The target is a DUF3791 domain-containing protein from Bacteroidales.

Target sequence: MDLEINDKNLYLLLPGKVSRMVQIYSHEYNIPIIEALKRFYLSDTYKKLADETTKLWHYGAVALYQEFIDELKNKENENGNK

Starting antibody Fv, with each chain numbered sequentially: VH: QVQLVQSGAEVKKPGASVKVSCKASGYTFTVYTLSWVRQAPGQGLEWMGVINGGGSTVYAQKLQGRVTMTTDTSTSTAYMELRSLRSDDTAVYYCARDGGYGHDVWGQGTTVTVSS VL: DIQMTQSPSSLSASVGDRVTITCRASEDIYDDVSWYQQKPGKAPKLLIYAADSLETGVPSRFSGSGSGTDFTLTISSLQPEDFATYYCQQEYRGVTFGQGTKLEIK

Modelled complex:
Amino acid sequence: MDLEINDKNLYLLLPGKVSRMVQIYSHEYNIPIIEALKRFYLSDTYKKLADETTKLWHYGAVALYQEFIDELKNKENENGNK
Amino acid sequence: QVQLVQSGAEVKKPGASVKVSCKASGYTFTVYTLSWVRQAPGQGLEWMGVINGGGSTVYAQKLQGRVTMTTDTSTSTAYMELRSLRSDDTAVYYCARDGGYGHDVWGQGTTVTVSS
Amino acid sequence: DIQMTQSPSSLSASVGDRVTITCRASEDIYDDVSWYQQKPGKAPKLLIYAADSLETGVPSRFSGSGSGTDFTLTISSLQPEDFATYYCQQEYRGVTFGQGTKLEIK
């Protein structure tokens, strides 16, 4: 595979809603795309997405992004409050 | 070329079932979700449900219990079956893919006519 | 359920006119709106996604704007081939289409 993973070709390699959400995260937080992907796949939001009973997979990329960012903020608040 | 090609027109009686196919080509079938959308004569677009690459589905509440959506990933084909047909199920049925950037590719539509 | 309400339901305009069609969501959907054009007997065609992003191959006279609950599709100088029905669609949570706006020649 000669393709370098970047913002222009990520959608070819991942489910489209995930690729769009990861691109938003990478751009908004100035994180390399590969690192953004790794952080998402290790998140509780990803676990909910993979669990078909949550129905999160049918939500849009922006809604998925908001769920993920809410998780990150909650974890920061928990650490800051403790 | 990215394409969605649907099966041909159907004429059915009330109480019967119909199964419409949608064959995808030119892209990685499992990376996109695939919606089914119908349009009754002279009416707007009505979303029926969606299936993902893993075969999981969400159906419009109005159709829950009467619709089944499936895929065959070996042939890159999606199927929509609507049971217990009524005359108000007469419509053009479309499949459309969505990669998170809108429904960018649509099938040509399948006309289903339900008449006694 | 997120409702999408289009306005107007129909309008008449002349070639060369500037045309504006609006869509209102029942709750905040950020920018997760798409716009479609449909001509009789044809499948819908994607014009705009993410509220203001132009789909490849769509003429630059089409534009989208808005965020939150209020969204607008604008055709800057109407051409004969633009007479069609236009739909907005949200995909923030699920999929909902607006009821459509029929654009007719005056």

All structures and binding effects described here are computed, not measured.

## Variant 1

Heavy Val31Tyr + Thr33Asp come with light Val33Leu + Val95Leu. Only heavy Val31 has a steady contact, against target Leu14. Predicted affinity holds level, so the start remains the running best. Heavy Tyr31 shifts to target Leu13 and heavy Asp33 pairs with target Lys17, without net benefit.

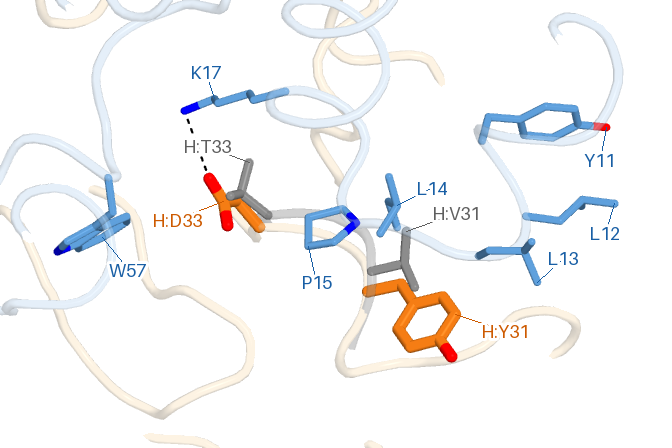
Heavy Val31Tyr + Thr33Asp near target Leu13, Leu14 and Lys17, with old side chains gray, new ones orange and target residues blue. Throughout, dashed lines are the polar contacts of just the one model drawn; only those that persist from model to model count as bonds in the text.

## Variant 2

Heavy Asn52Phe replaces a CDR-H2 residue lying against target Trp57. The predicted effect is negative. No reliable pose emerges; a phenyl ring may be too bulky here.

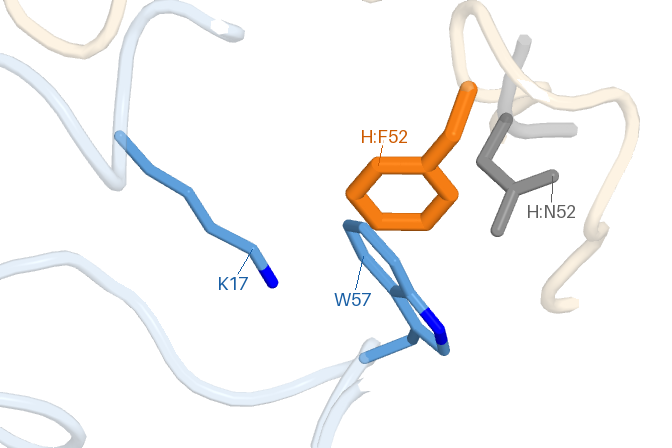
Heavy Asn52Phe with target Lys17 and Trp57.

## Variant 3

In heavy Tyr32Arg + Val50Pro + Val58Ile, the tyrosine has no lasting contact, both valines touch target Trp57, and Val58 also meets target His58. The prediction is essentially unchanged. Heavy Arg32 hydrogen-bonds to the target backbone at Tyr11 and Leu14. Heavy Pro50 and Ile58 preserve the nonpolar contacts, the latter adding target Lys55.

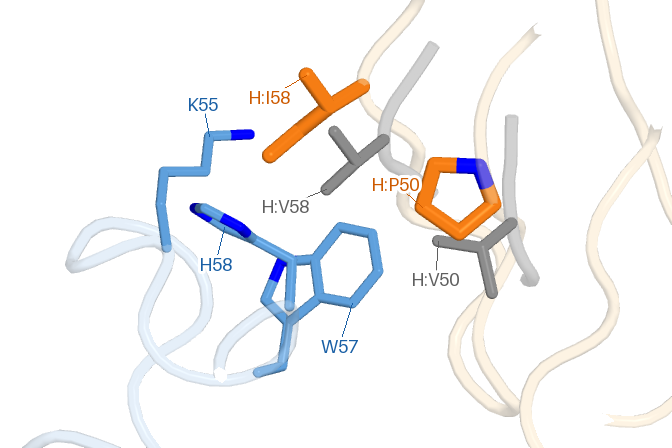
Heavy Val58Ile + Val50Pro with target Lys55, Trp57 and His58.

## Variant 4

Heavy Gly54Arg adds a side chain at a CDR-H2 position with no steady contact. Predicted affinity rises, making this the running best. The arginine forms a salt bridge with target Glu52, which also gains a hydrogen bond from heavy Asn52. Complementing that acid probably explains the gain.

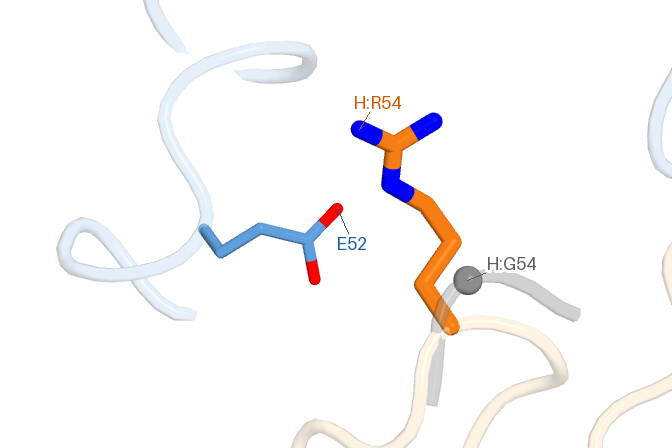
Heavy Gly54Arg with target Glu52.

## Variant 5

Light Tyr92Arg alters a CDR-L3 residue that covers target Val62 and Ala63 and bonds backbone to backbone with target Gly60. The modelled interface deteriorates. Arginine keeps the Gly60 and Ala63 contacts and hydrogen-bonds to target Gln66, but leaves Val62. That nonpolar surface seems to prefer a ring, though hydrogen bonds from heavy Asn52 and Tyr101 also vanish.

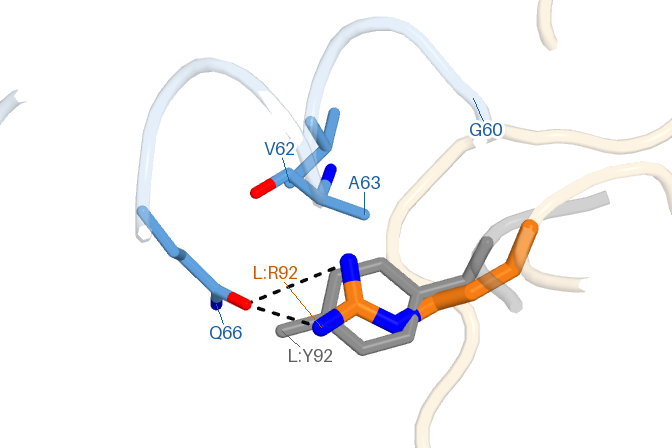
Light Tyr92Arg with target Gly60, Val62, Ala63 and Gln66.

## Variant 6

Heavy Thr57Met + Val58Met join light Asp32Glu + Val95His. Heavy Thr57 bonds through its backbone to target Lys55, and heavy Val58 touches target Trp57 and His58. Light Asp32 meets target Arg20 and Val62, while light Val95 has no partner. The variant comes out behind in the prediction. Light Glu32 adds hydrogen bonds to the target backbone, but heavy Met58 loses Trp57, one possible cost.

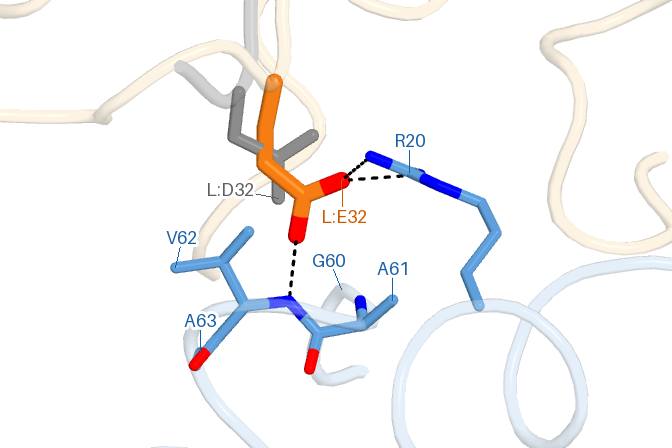
Light Asp32Glu with target Arg20, Gly60, Ala61 and Val62.

## Variant 7

Heavy Arg54Glu + Gly100Asn and light Arg93Gln change, respectively, the bridge to target Glu52, a backbone bond to target Arg20 and a contact with target Tyr59. The set is predicted to impair binding. Light Gln93 retains Tyr59, but heavy Asn100 only grazes the target and heavy Glu54 disengages, plausibly repelled by Glu52.

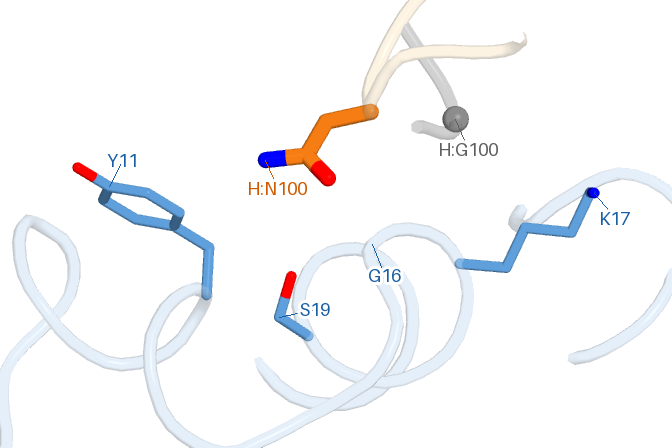
Heavy Gly100Asn with target Gly16, Lys17 and Ser19.

## Variant 8

Heavy Thr33Ile + Ser56Arg + Gly99Lys accompany light Tyr92Arg. Heavy Thr33 and Ser56 touch target Trp57, Ser56 also hydrogen-bonds to target Glu52, and heavy Gly99 bonds to the backbone of target Lys17. Light Tyr92 sits at target Gly60, Val62 and Ala63. Predicted affinity falls sharply. Without a dependable pose the cause is unclear, although light Tyr92Arg is unfavorable even alone.

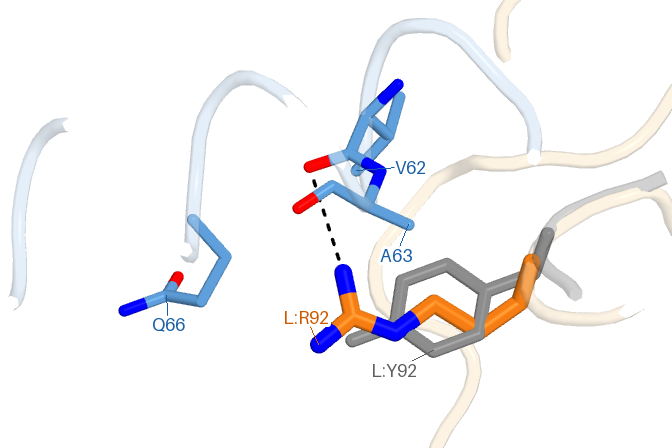
Light Tyr92Arg with target Val62, Ala63 and Gln66.

## Variant 9

Heavy Ile51Leu + Gly100Thr combine with light Asp32Ser + Arg93Asn. Heavy Ile51 brushes target Trp57, heavy Gly100 and light Asp32 engage target Arg20, and light Arg93 touches target Tyr59. The predicted effect is neutral. Heavy Thr100 rests against target Gly16 and Arg20. Light Ser32 gives up the salt bridge, but light Glu91 takes over Arg20 and heavy Asp98 pairs with target Lys17, perhaps compensating.

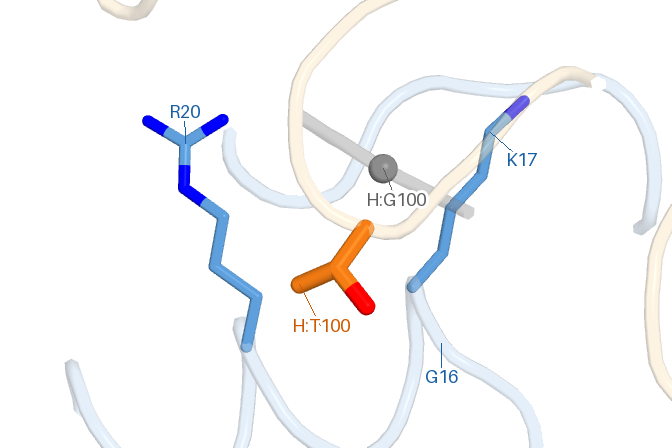
Heavy Gly100Thr with target Gly16, Lys17 and Arg20.

## Variant 10

Heavy Arg54Ser + Tyr101Phe come with light Arg93Asp. The old residues contact, in order, target Glu52, Arg20 and Gln23, and Tyr59. Predicted affinity falls. Heavy Ser54 offers Glu52 a hydrogen bond instead of a salt bridge, and heavy Phe101 lacks the hydroxyl that bonded Gln23. Either loss could matter.

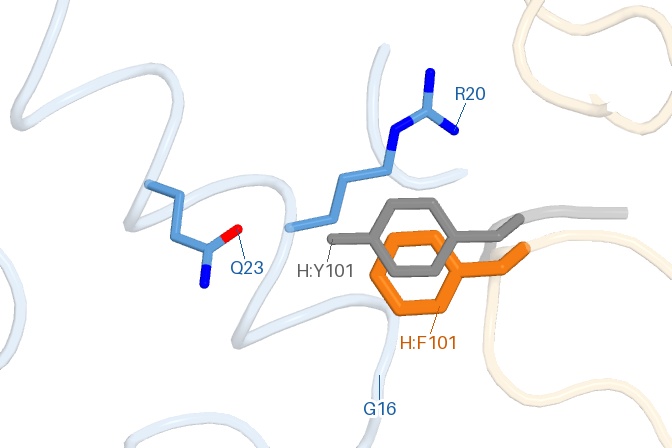
Heavy Tyr101Phe with target Gly16, Arg20 and Gln23.

## Variant 11

Among heavy His103Phe and light Asp31Asn + Val33Leu, only light Asp31 has a steady partner, target Arg20. The variant ties with the running best in the prediction. Light Asn31 merely skims target Arg20 and Val62, suggesting that its predecessor's salt bridge is dispensable.

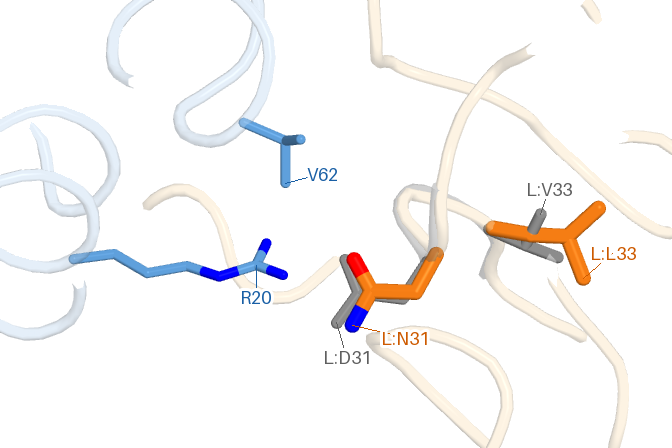
Light Asp31Asn + Val33Leu with target Arg20 and Val62.

## Variant 12

Heavy Val31Tyr + Tyr101Ser join light Tyr92Phe. Heavy Val31 lies along target Leu14 to Gly16, heavy Tyr101 meets target Arg20 and Gln23, and light Tyr92 contacts target Gly60, Val62 and Ala63. The predicted effect is negative. Light Phe92 keeps its contacts, so likelier causes are heavy Ser101, which detaches, and heavy Tyr31, which loses Pro15 and Gly16.

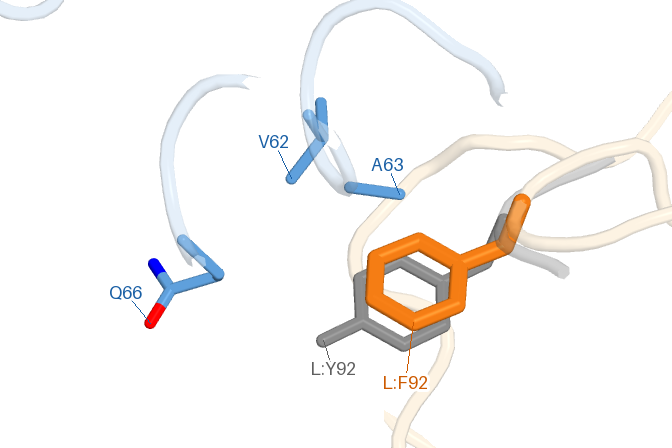
Light Tyr92Phe with target Val62, Ala63 and Gln66.

## Variant 13

Heavy Thr33Ser + Asn52Leu + Gly99Phe and light Tyr30Val alter residues touching target Trp57, Glu52 and Trp57, Lys17, and Val62 and Gln66, respectively. The variant comes out far behind in the prediction. No trustworthy pose is available to explain it, but earlier replacements of heavy Asn52 and Gly99 also coincide with uncertain poses.

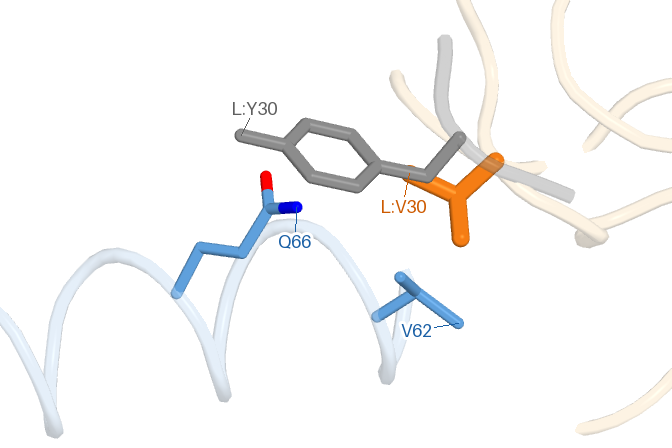
Light Tyr30Val with target Val62 and Gln66.

## Variant 14

Heavy Gly100Asp + Tyr101Phe change CDR-H3 residues facing target Arg20 and Gln23, while light Tyr30Leu replaces a ring against target Val62 and Gln66. The modelled interface deteriorates. Heavy Asp100 bridges to target Lys17, but the edited residues lose Gln23 and Gln66, and light Asp32 leaves Arg20. These losses may outweigh the new pair.

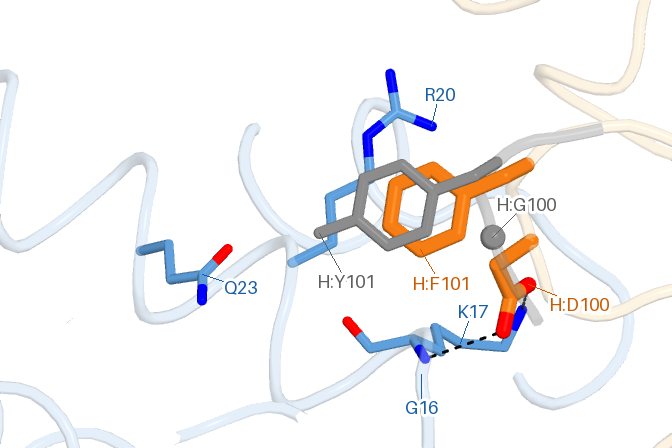
Heavy Gly100Asp + Tyr101Phe with target Gly16, Lys17, Arg20 and Gln23.

## Variant 15

Heavy Val31Phe + Arg54Gly come with light Val33Leu. The heavy residues engage target Leu14 to Gly16 and target Glu52; the light one has no partner. Predicted affinity drops. Heavy Phe31 shifts toward target Leu10 and Tyr11. Heavy Gly54 undoes the earlier gain, and heavy Asn52 also releases Glu52, probably accounting for much of the decline.

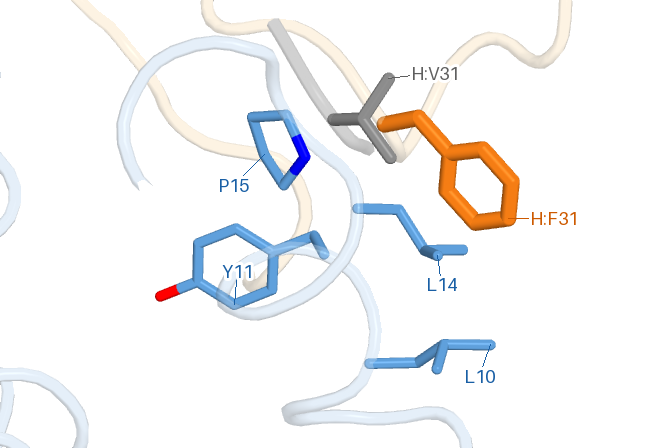
Heavy Val31Phe with target Leu10, Tyr11, Leu14 and Pro15.

## Variant 16

Heavy Thr33Gln and light Asp31Asn + Arg93Lys replace residues contacting target Trp57, Arg20 and Tyr59, respectively. The set is predicted to improve binding and becomes the running best. Heavy Gln33 hydrogen-bonds to target Lys17 and the Trp57 backbone, light Lys93 adds target Ala63, and heavy Asp98 pairs with Lys17. Light Asn31 again only skims Arg20. The longer reach of glutamine may help, but no edit is isolated.

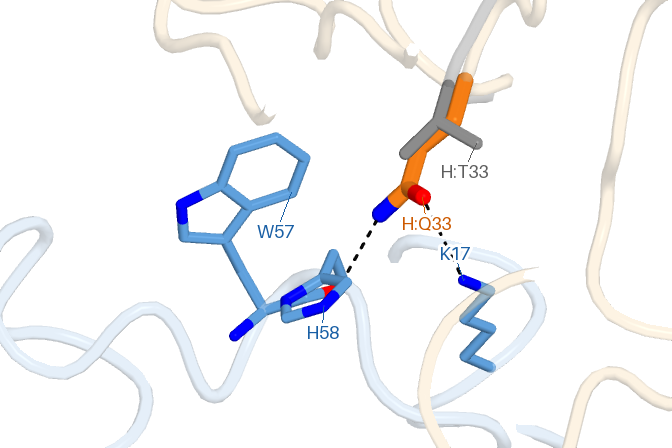
Heavy Thr33Gln with target Lys17, Trp57 and His58.

## Variant 17

Heavy Arg54Thr + Tyr101Phe accompany light Tyr30Met. In the running best, heavy Arg54 only brushes target Ala50, heavy Tyr101 lies on target Arg20, and light Tyr30 touches target Val62 and Gln66. The variant comes out behind in the prediction. Heavy Thr54 hydrogen-bonds to target Glu52 and the other two keep their partners, so contacts do not explain the result.

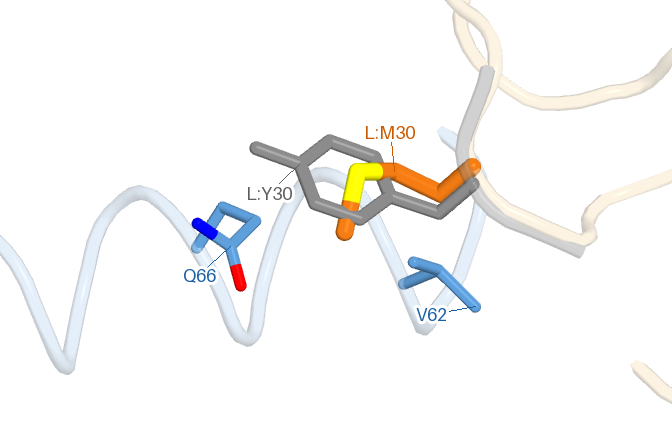
Light Tyr30Met with target Val62 and Gln66.

## Variant 18

Heavy Gly100Leu + Tyr101Asp join light Asp32Ser + Glu91Lys. The first three old residues all engage target Arg20, and light Glu91 bonds backbone to backbone with target Gly60. Predicted affinity rises, giving a new running best.

Heavy Leu100 lies across target Gly16, Lys17 and Arg20, and heavy Asp101 now supplies the Arg20 salt bridge. Light Ser32 and Lys91 make only faint contact, while light Lys93 pairs with target Glu67 and light Tyr30 hydrogen-bonds to target Gln66. Heavy Gln33 loses its bond to the Trp57 backbone, and heavy Asp98 its bridge to Lys17. Nonpolar cover beside a relocated charge pair may drive the gain, though the edits cannot be separated.

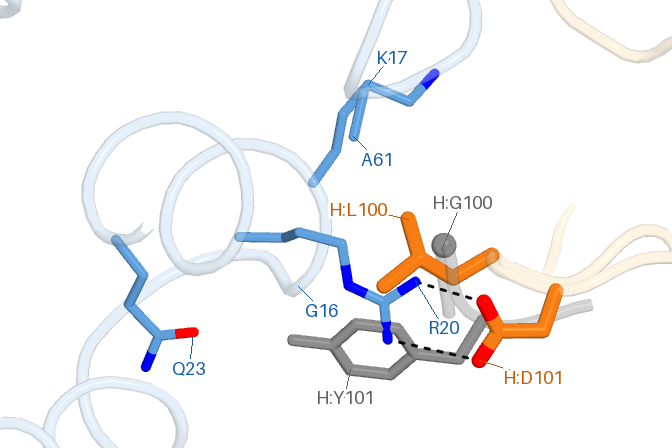
Heavy Gly100Leu + Tyr101Asp with target Gly16, Lys17 and Arg20.

## The resulting design

Variant 18 is the overall best, carrying heavy Thr33Gln + Gly54Arg + Gly100Leu + Tyr101Asp and light Asp31Asn + Asp32Ser + Glu91Lys + Arg93Lys. It comes out far ahead of the start in the prediction, with moderate confidence in the modelled interface.

Final sequence: VH: QVQLVQSGAEVKKPGASVKVSCKASGYTFTVYQLSWVRQAPGQGLEWMGVINGRGSTVYAQKLQGRVTMTTDTSTSTAYMELRSLRSDDTAVYYCARDGLDGHDVWGQGTTVTVSS VL: DIQMTQSPSSLSASVGDRVTITCRASEDIYNSVSWYQQKPGKAPKLLIYAADSLETGVPSRFSGSGSGTDFTLTISSLQPEDFATYYCQQKYKGVTFGQGTKLEIK

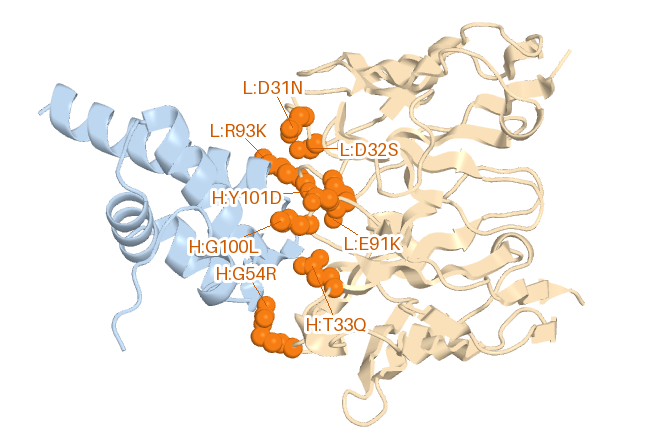
The final complex, with the target pale blue, the binder pale orange and side chains that differ from the start as orange spheres.

## What this target wants

The predictions favor surrounding target Trp57 with heavy Gln33, Val50, Asn52, Ser56 and Val58. Nearby, target Glu52 suits hydrogen-bond donors at heavy 52 and 56 and arginine at heavy 54, the only gain traced to a single edit.

At the target helix bearing Gly16, Lys17 and Arg20, they favor nonpolar heavy Leu100 beside acidic heavy Asp101; the acids at light 31 and 32 appear replaceable. Around target Val62, Ala63 and Gln66, they favor aromatic rings at light 30 and 92, with the backbone of 92 bonded to target Gly60 and light Lys93 reaching target Tyr59 and Glu67.

The clearest edits to avoid are heavy Asn52Phe and light Tyr92Arg, each predicted to impair binding alone. Replacing heavy Arg54, heavy Gly99 or light Tyr30, or introducing heavy Phe101, also accompanies poorer predictions, though always alongside other edits.